The target is the SH3b domain of the probable endopeptidase p60 from Listeria grayi.

Target (residues written without a prefix): KVEKSVSATWLNVRHAPDANEKILTSLKGRTVVKVESSEANGWNKISFDNGKTGYVNGKYLSDAK

Starting antibody Fv (heavy chain H: and light chain L:, each numbered sequentially): VH: QVQLVQSGAEVKKPGASVKVSCKAFGYTFTDHYIHWVRQAPGQGLEWVGWINTNNGRTKYAQKFQGRVTMTRDTSISTAYMELSRLRSDDTAVYYCARFIEIEEIKYGSVWGQGTMVTVSS VL: DIQMTQSPSSVSASVGDRVTIACRASQDISFYVNWYQQRPGKAPQLLIYAASNLQSGVPSRFSGSGSGTDFTLTINSLQPEDFATYYCQQSLIRPYTFGGGTKLEIK

Every structure and every effect on binding here is a computed prediction, not a measurement.

## Variant 1: CDR-H3 and CDR-L3

Owing to H:Ile102 to Thr, L:Ser91 to Phe and L:Tyr96 to His, the complex is predicted to weaken sharply. In the starting design, H:Ile102 lies against Trp10 and Asn12, L:Ser91 grazes Ile23, and L:Tyr96 hydrogen-bonds to the side chain and backbone of Asn20. The variant cannot be placed reliably, so we cannot separate lost contacts from crowding by the new phenylalanine. The starting design remains the current lead.

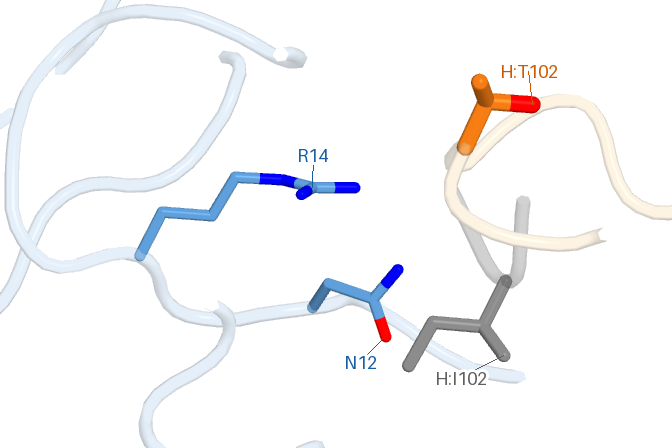
H:Ile102 to Thr near Asn12 and Arg14, with the old binder laid onto the new pose (old side chain gray, new orange, target residues blue). Here and below, any dashes link polar atoms that lie close in one sampled model; the description keeps to bonds found in a majority of the models.

## Variant 2: A proline and a phenylalanine

Under H:Ile100 to Pro and L:Tyr32 to Phe, the interface is expected to become weaker. In CDR-L1, the ring still meets Ile23 and adds Thr25, but without its hydroxyl it loses the hydrogen bonds to Ser26. Neither residue at H:100 holds the target, yet H:Glu104 loses its bonds to Lys59 and Tyr60, so proline may be distorting CDR-H3. Both edits are dropped.

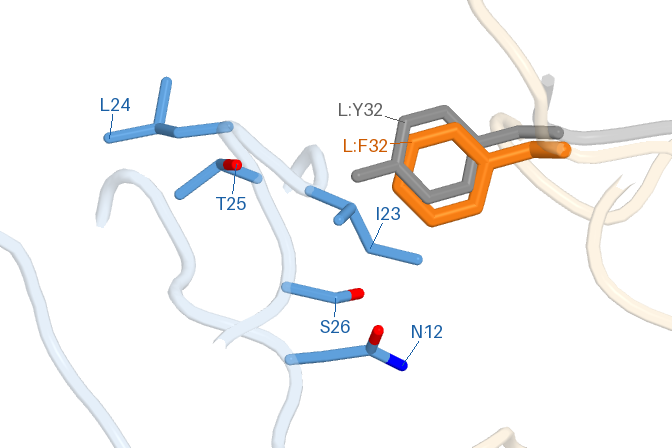
L:Tyr32 to Phe beside Ile23, Thr25 and Ser26.

## Variant 3: Around Asp18 and Asn20

The binder carrying H:Tyr33 to Val, H:Asn52 to His and L:Tyr96 to Pro falls far below the current lead in predicted binding. H:Tyr33, in CDR-H1, normally hydrogen-bonds to Asp18 and covers Ala19 and Asn20, while H:Asn52 just brushes Asp18. Removing both tyrosines plausibly leaves this target loop unsupported, though there is no trustworthy pose to check that against.

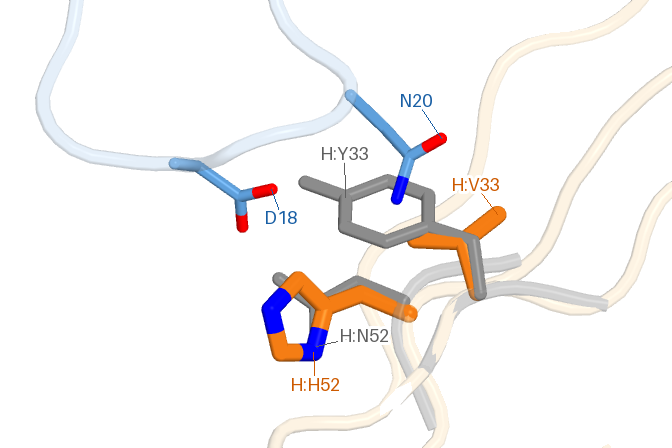
H:Tyr33 to Val and H:Asn52 to His near Asp18 and Asn20, with the old binder superposed on the new pose.

## Variant 4: Two tyrosines and an isoleucine

With H:Tyr33 to Phe, L:Ile93 to Gly and L:Tyr96 to Asn, the modelled grip is about the same. H:Phe33 keeps Ala19 and Asn20 but cannot bond to Asp18, and L:Asn96 lets go of Asn20. Other residues appear to compensate: H:Asn52 bonds to Asp18, H:Trp50 bonds to Asn20, and L:Gly93 replaces the Lys22 contact with a backbone hydrogen bond to Asn20. The current lead stays.

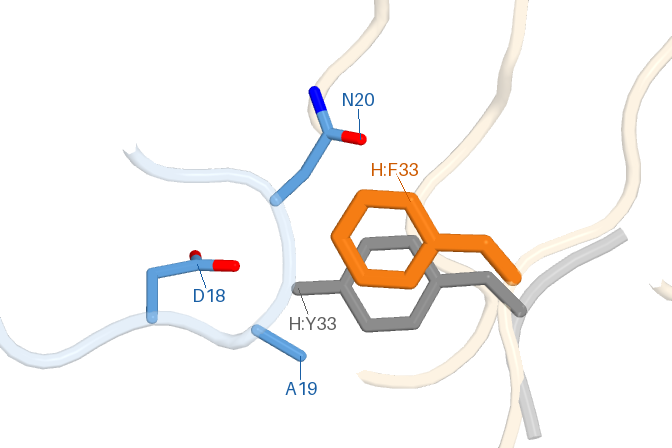
H:Tyr33 to Phe beside Asp18, Ala19 and Asn20.

## Variant 5: CDR-L1 and CDR-L3

Owing to L:Tyr32 to His and L:Arg94 to Ser, the predicted complex strengthens, and both edits carry forward. Histidine, a smaller polar ring, keeps the Ile23 contact and the hydrogen bond to the Ser26 side chain, though not to its backbone. Neighbouring L:Phe31 now settles against Trp10 and Ser26, perhaps because it has more room. L:Arg94 only skimmed Glu21, and serine makes no lasting contact. Either edit could be responsible.

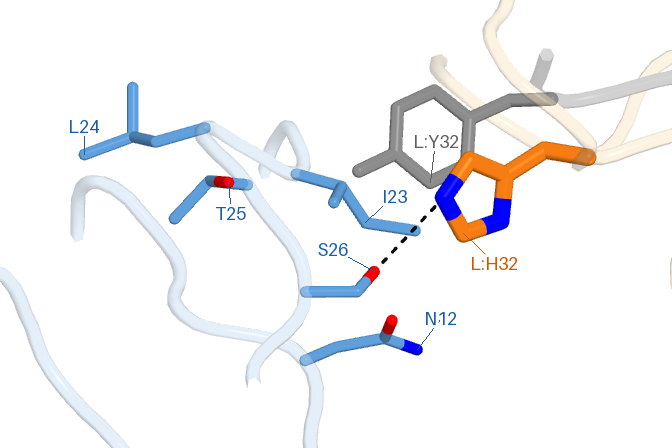
L:Tyr32 to His beside Ile23, Thr25 and Ser26.

## Variant 6: Facing Asn20 and Ile23

Under H:Trp50 to Ser, L:His32 to Phe and L:Leu92 to Val, the computed interface becomes slightly stronger, making this the current lead. In CDR-H2, serine hydrogen-bonds to the Asn20 that tryptophan leaned on. L:Phe32 exchanges the Ser26 bond for contact with Thr25, while L:Val92 preserves both packing and a backbone hydrogen bond with Ile23. H:Asp31 gains a salt bridge to Lys59, but H:Arg57 loses those to Asp18 and Glu21. Such trades may explain the small margin.

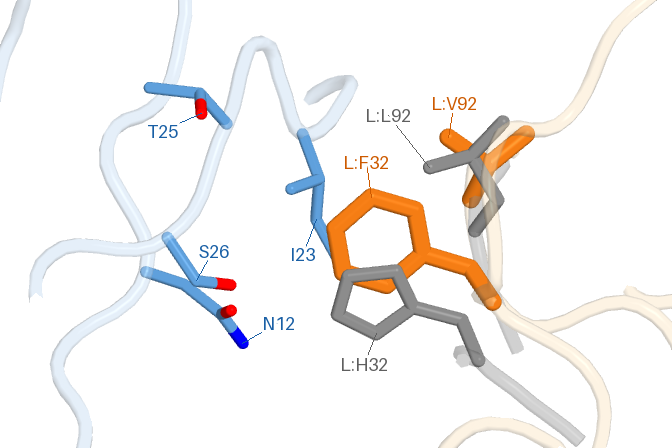
L:His32 to Phe and L:Leu92 to Val near Ile23, Thr25 and Ser26.

## Variant 7: Two aspartates

Carrying H:Asn54 to Asp and L:Val92 to Asp, the binder is predicted to underperform the current lead by a wide margin. H:54, in CDR-H2, has no stable contact either way. L:Asp92 forms a salt bridge with Lys22 but gives up the packing and backbone bond with Ile23. That is the likelier culprit, since an ion pair may not repay the cost of putting a carboxylate beside a hydrophobic side chain.

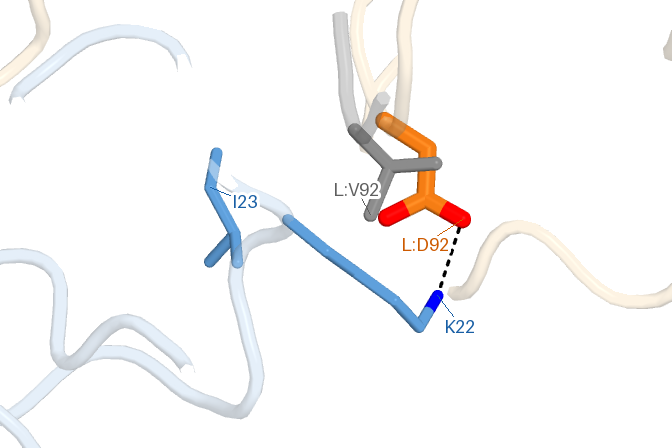
L:Val92 to Asp beside Lys22 and Ile23.

## Variant 8: Redistributing charge

With H:Lys59 to Leu, H:Glu104 to Tyr and L:Ile93 to Asp, the binder is expected to grip far worse. In the current lead, H:Lys59 pairs with Glu21 and bonds to the Asn20 backbone, H:Glu104 engages the target's own Lys59 and Tyr60, and L:Ile93 rests on Lys22. Losing complementary charges is a reasonable explanation, but the new pose is too uncertain to interpret.

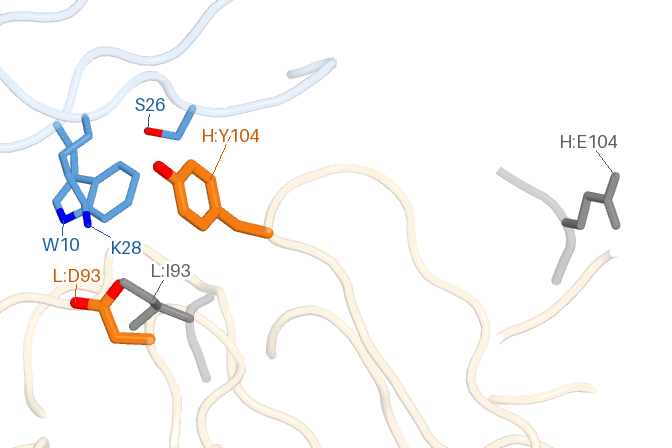
H:Glu104 to Tyr and L:Ile93 to Asp with Trp10, Ser26 and Lys28, the old binder overlaid on the new pose.

## Variant 9: Two reversions and a proline

Owing to H:Ser50 to Trp, H:Ile105 to Pro and L:Val92 to Leu, the modelled complex weakens. Tryptophan again lies against Asn20 in place of serine's hydrogen bond, and leucine holds Ile23 as valine did. The H:Arg57 salt bridges return, while H:Asp31 loses Lys59 and H:Asn52 loses Asp18. H:105 makes no firm contact before or after, so any cost of proline would presumably come through the shape of CDR-H3. Nothing carries forward.

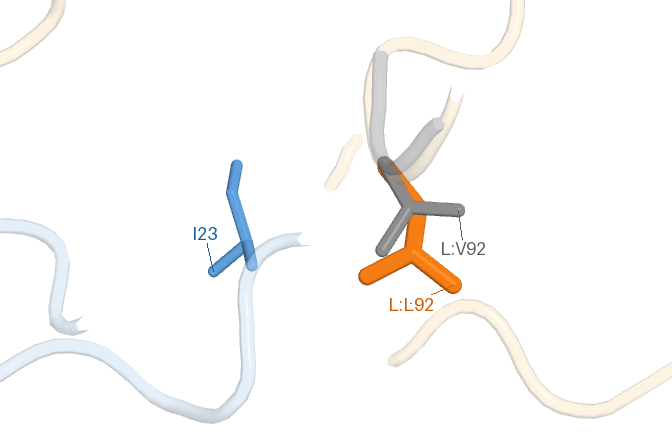
L:Val92 to Leu beside Ile23.

## Variant 10: CDR-H3 and CDR-L1

Under H:Glu104 to Asp, H:Tyr107 to Thr and L:Phe32 to Asp, the interface is predicted to become much weaker. No dependable pose emerges, so we have only the old contacts to go on. The shorter H:Asp104 may struggle to reach Lys59 and Tyr60, and L:Asp32 puts a charge where a ring covered Ile23 and Thr25. H:Tyr107 had no consistent contact to lose.

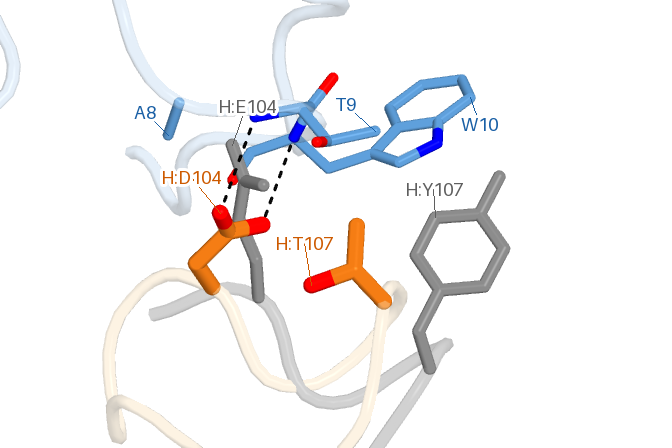
H:Glu104 to Asp and H:Tyr107 to Thr near Ala8, Thr9 and Trp10, with the old binder superposed on the new pose.

## Variant 11: The partners of Ile23

The version carrying L:Phe32 to His and L:Val92 to Asp trails the current lead badly in computed binding. Histidine keeps Ile23 but loses Thr25. This time L:Asp92 retains the backbone bond to Ile23 while pairing with Lys22, yet it still does not pack against Ile23. Since L:His32 was well tolerated in variant 5, suspicion again falls on the aspartate side chain.

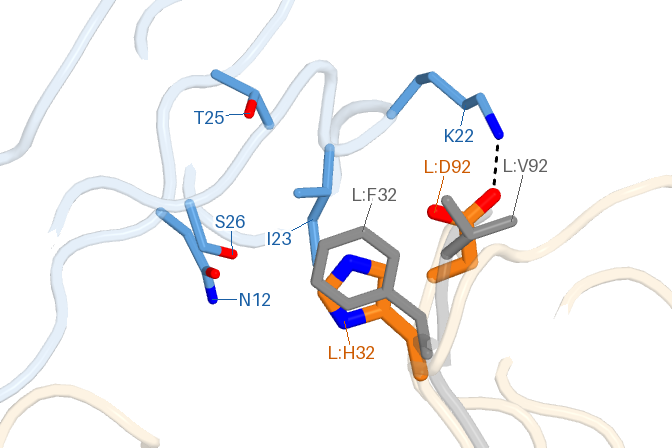
L:Val92 to Asp and L:Phe32 to His near Lys22, Ile23, Thr25 and Ser26.

## Variant 12: The same pair plus an amide

With H:Glu104 to Asn, L:Phe32 to His and L:Val92 to Asp, the predicted grip is far worse than the current lead's. Asparagine keeps the Tyr60 contacts but, being neutral, cannot form the salt bridge to Lys59. The binder shifts: both edited light-chain residues disengage, H:Tyr33 leaves Asp18, and H:Asp31 moves to Trp10 and Lys28. The light-chain pair was already costly, so the share owed to H:Asn104 is unclear.

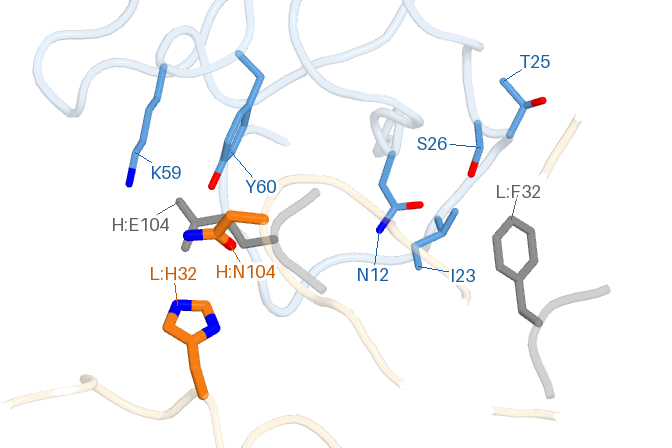
H:Glu104 to Asn and L:Phe32 to His with Ile23, Ser26, Lys59 and Tyr60.

## Variant 13: CDR-H2 and CDR-H3

After H:Asn54 to Asp and H:Tyr107 to Gly, the complex is predicted to hold about as before, and the current lead stays. Neither position engages the target persistently, before or after. Elsewhere, H:Glu103 gains contact with Asn12 and H:Asp31 loses its salt bridge to Lys59. That H:Asp54 is tolerated here strengthens the case against L:Asp92 in variant 7.

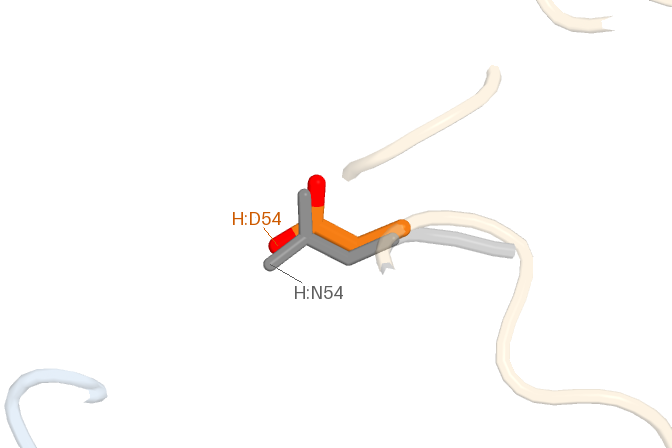
H:Asn54 to Asp, with no target residue near enough to draw.

## Variant 14: Two tyrosines and a glutamate

Under H:Tyr33 to Phe, H:Glu101 to Asn and L:Tyr96 to Asn, the modelled interface becomes weaker. The tyrosines' hydrogen bonds to Asp18 and Asn20 disappear, as in variant 4, but now H:Asn52 and H:Ser50 lose their bonds to those residues too. That missing compensation may explain the different result. H:Asn101 only brushes Asn12 and Tyr60, where glutamate had no regular contact, though an effect on CDR-H3 remains possible.

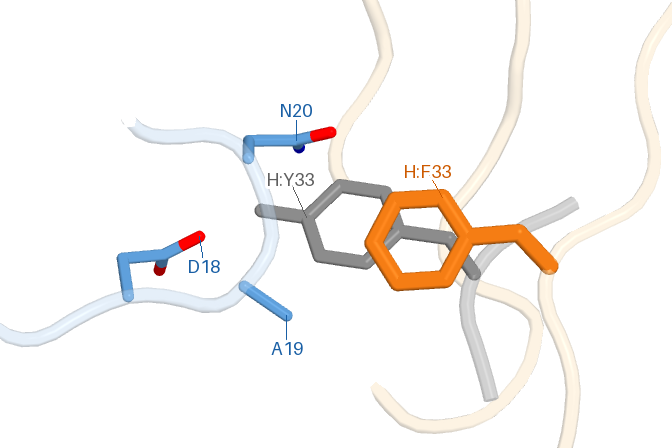
H:Tyr33 to Phe facing Asp18, Ala19 and Asn20.

## Variant 15: Glycine, histidine and lysine

The binder carrying H:Ser50 to Gly, L:Phe32 to His and L:Tyr96 to Lys outperforms the current lead in predicted binding and replaces it. Histidine restores the Ser26 hydrogen bond while keeping Ile23. The other edits look unpromising locally: both give up bonds to Asn20, and L:Lys96 sits near the similarly charged Arg14. L:Val92 also loses its packing on Ile23. However, H:Arg57 regains salt bridges to Asp18 and Glu21, which may offset those costs. The contacts explain the gain only partly, and no single edit can be credited.

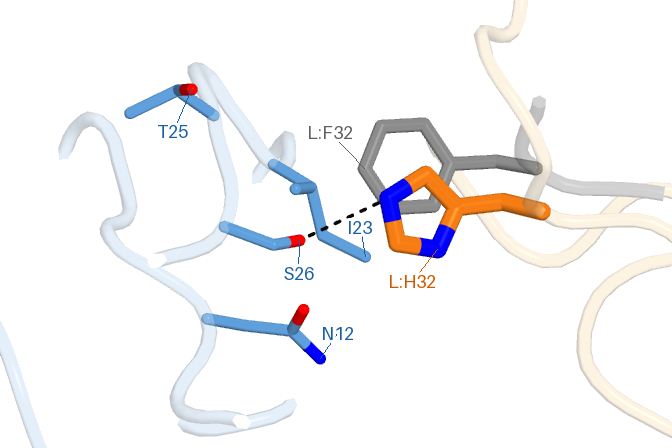
L:Phe32 to His beside Ile23, Thr25 and Ser26.

## Variant 16: Three aromatic rings

With H:Asn52 to Tyr, L:Val92 to Tyr and L:Ser94 to His, the binder is computed to grip far worse. H:Tyr52 spreads over Asp18, Ala19 and Trp43 and bonds to Trp43, but sacrifices the Asp18 hydrogen bond. L:Tyr92 loses the backbone bond to Ile23, and L:His94 merely touches Asn20, where serine had come to hydrogen-bond. The H:Arg57 salt bridges also go, suggesting that the added bulk displaces well-placed polar contacts.

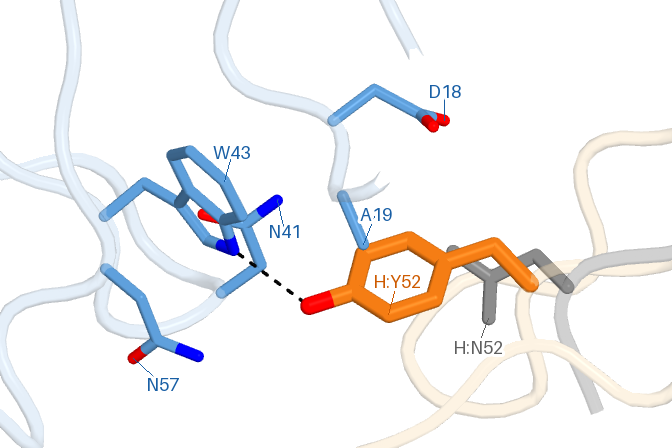
H:Asn52 to Tyr near Asp18, Ala19 and Trp43.

## What the target wants

The best design overall is variant 15, predicted to bind far better than the start, with moderate confidence in its interface. It carries H:Gly50, L:His32, L:Val92, L:Ser94 and L:Lys96.

Its sequence: VH: QVQLVQSGAEVKKPGASVKVSCKAFGYTFTDHYIHWVRQAPGQGLEWVGGINTNNGRTKYAQKFQGRVTMTRDTSISTAYMELSRLRSDDTAVYYCARFIEIEEIKYGSVWGQGTMVTVSS VL: DIQMTQSPSSVSASVGDRVTIACRASQDISFHVNWYQQRPGKAPQLLIYAASNLQSGVPSRFSGSGSGTDFTLTINSLQPEDFATYYCQQSVISPKTFGGGTKLEIK

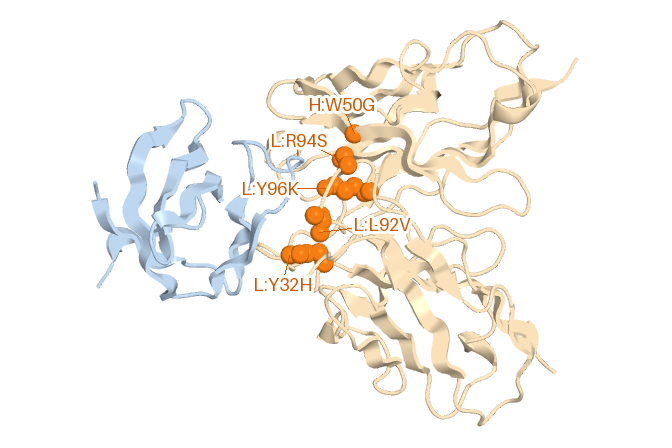
The final complex, with the target pale blue, the binder pale orange and side chains that differ from the start as orange spheres.

The predictions favor complementary charges and hydrogen bonds on two patches. On the loop from Asp18 to Glu21, basic H:Arg57 meets the acids, aromatic H:Tyr33 covers the surface, and small polar H:Asn52 and L:Ser94 bond to Asp18 and Asn20. Around Asn12, Lys59 and Tyr60, the partners are acidic: H:Asp31, H:Glu103 and H:Glu104. Hydrophobic H:Ile102 and L:Phe31 cover Trp10. Several of these positions were never edited, so their roles rest on modelled contacts alone.

At Ile23, the predictions favor a ring at L:32, where histidine can also reach Ser26, and an aliphatic residue at L:92 that preserves the backbone hydrogen bond. H:50 can be small, and L:96 need not be tyrosine, although replacements there fared very differently depending on the accompanying edits.

The clearest thing to avoid is aspartate at L:92, even when it gains a salt bridge. Variants that replaced H:Glu104, put proline into CDR-H3 or added several bulky rings also lost predicted binding, though always with multiple edits sharing the blame.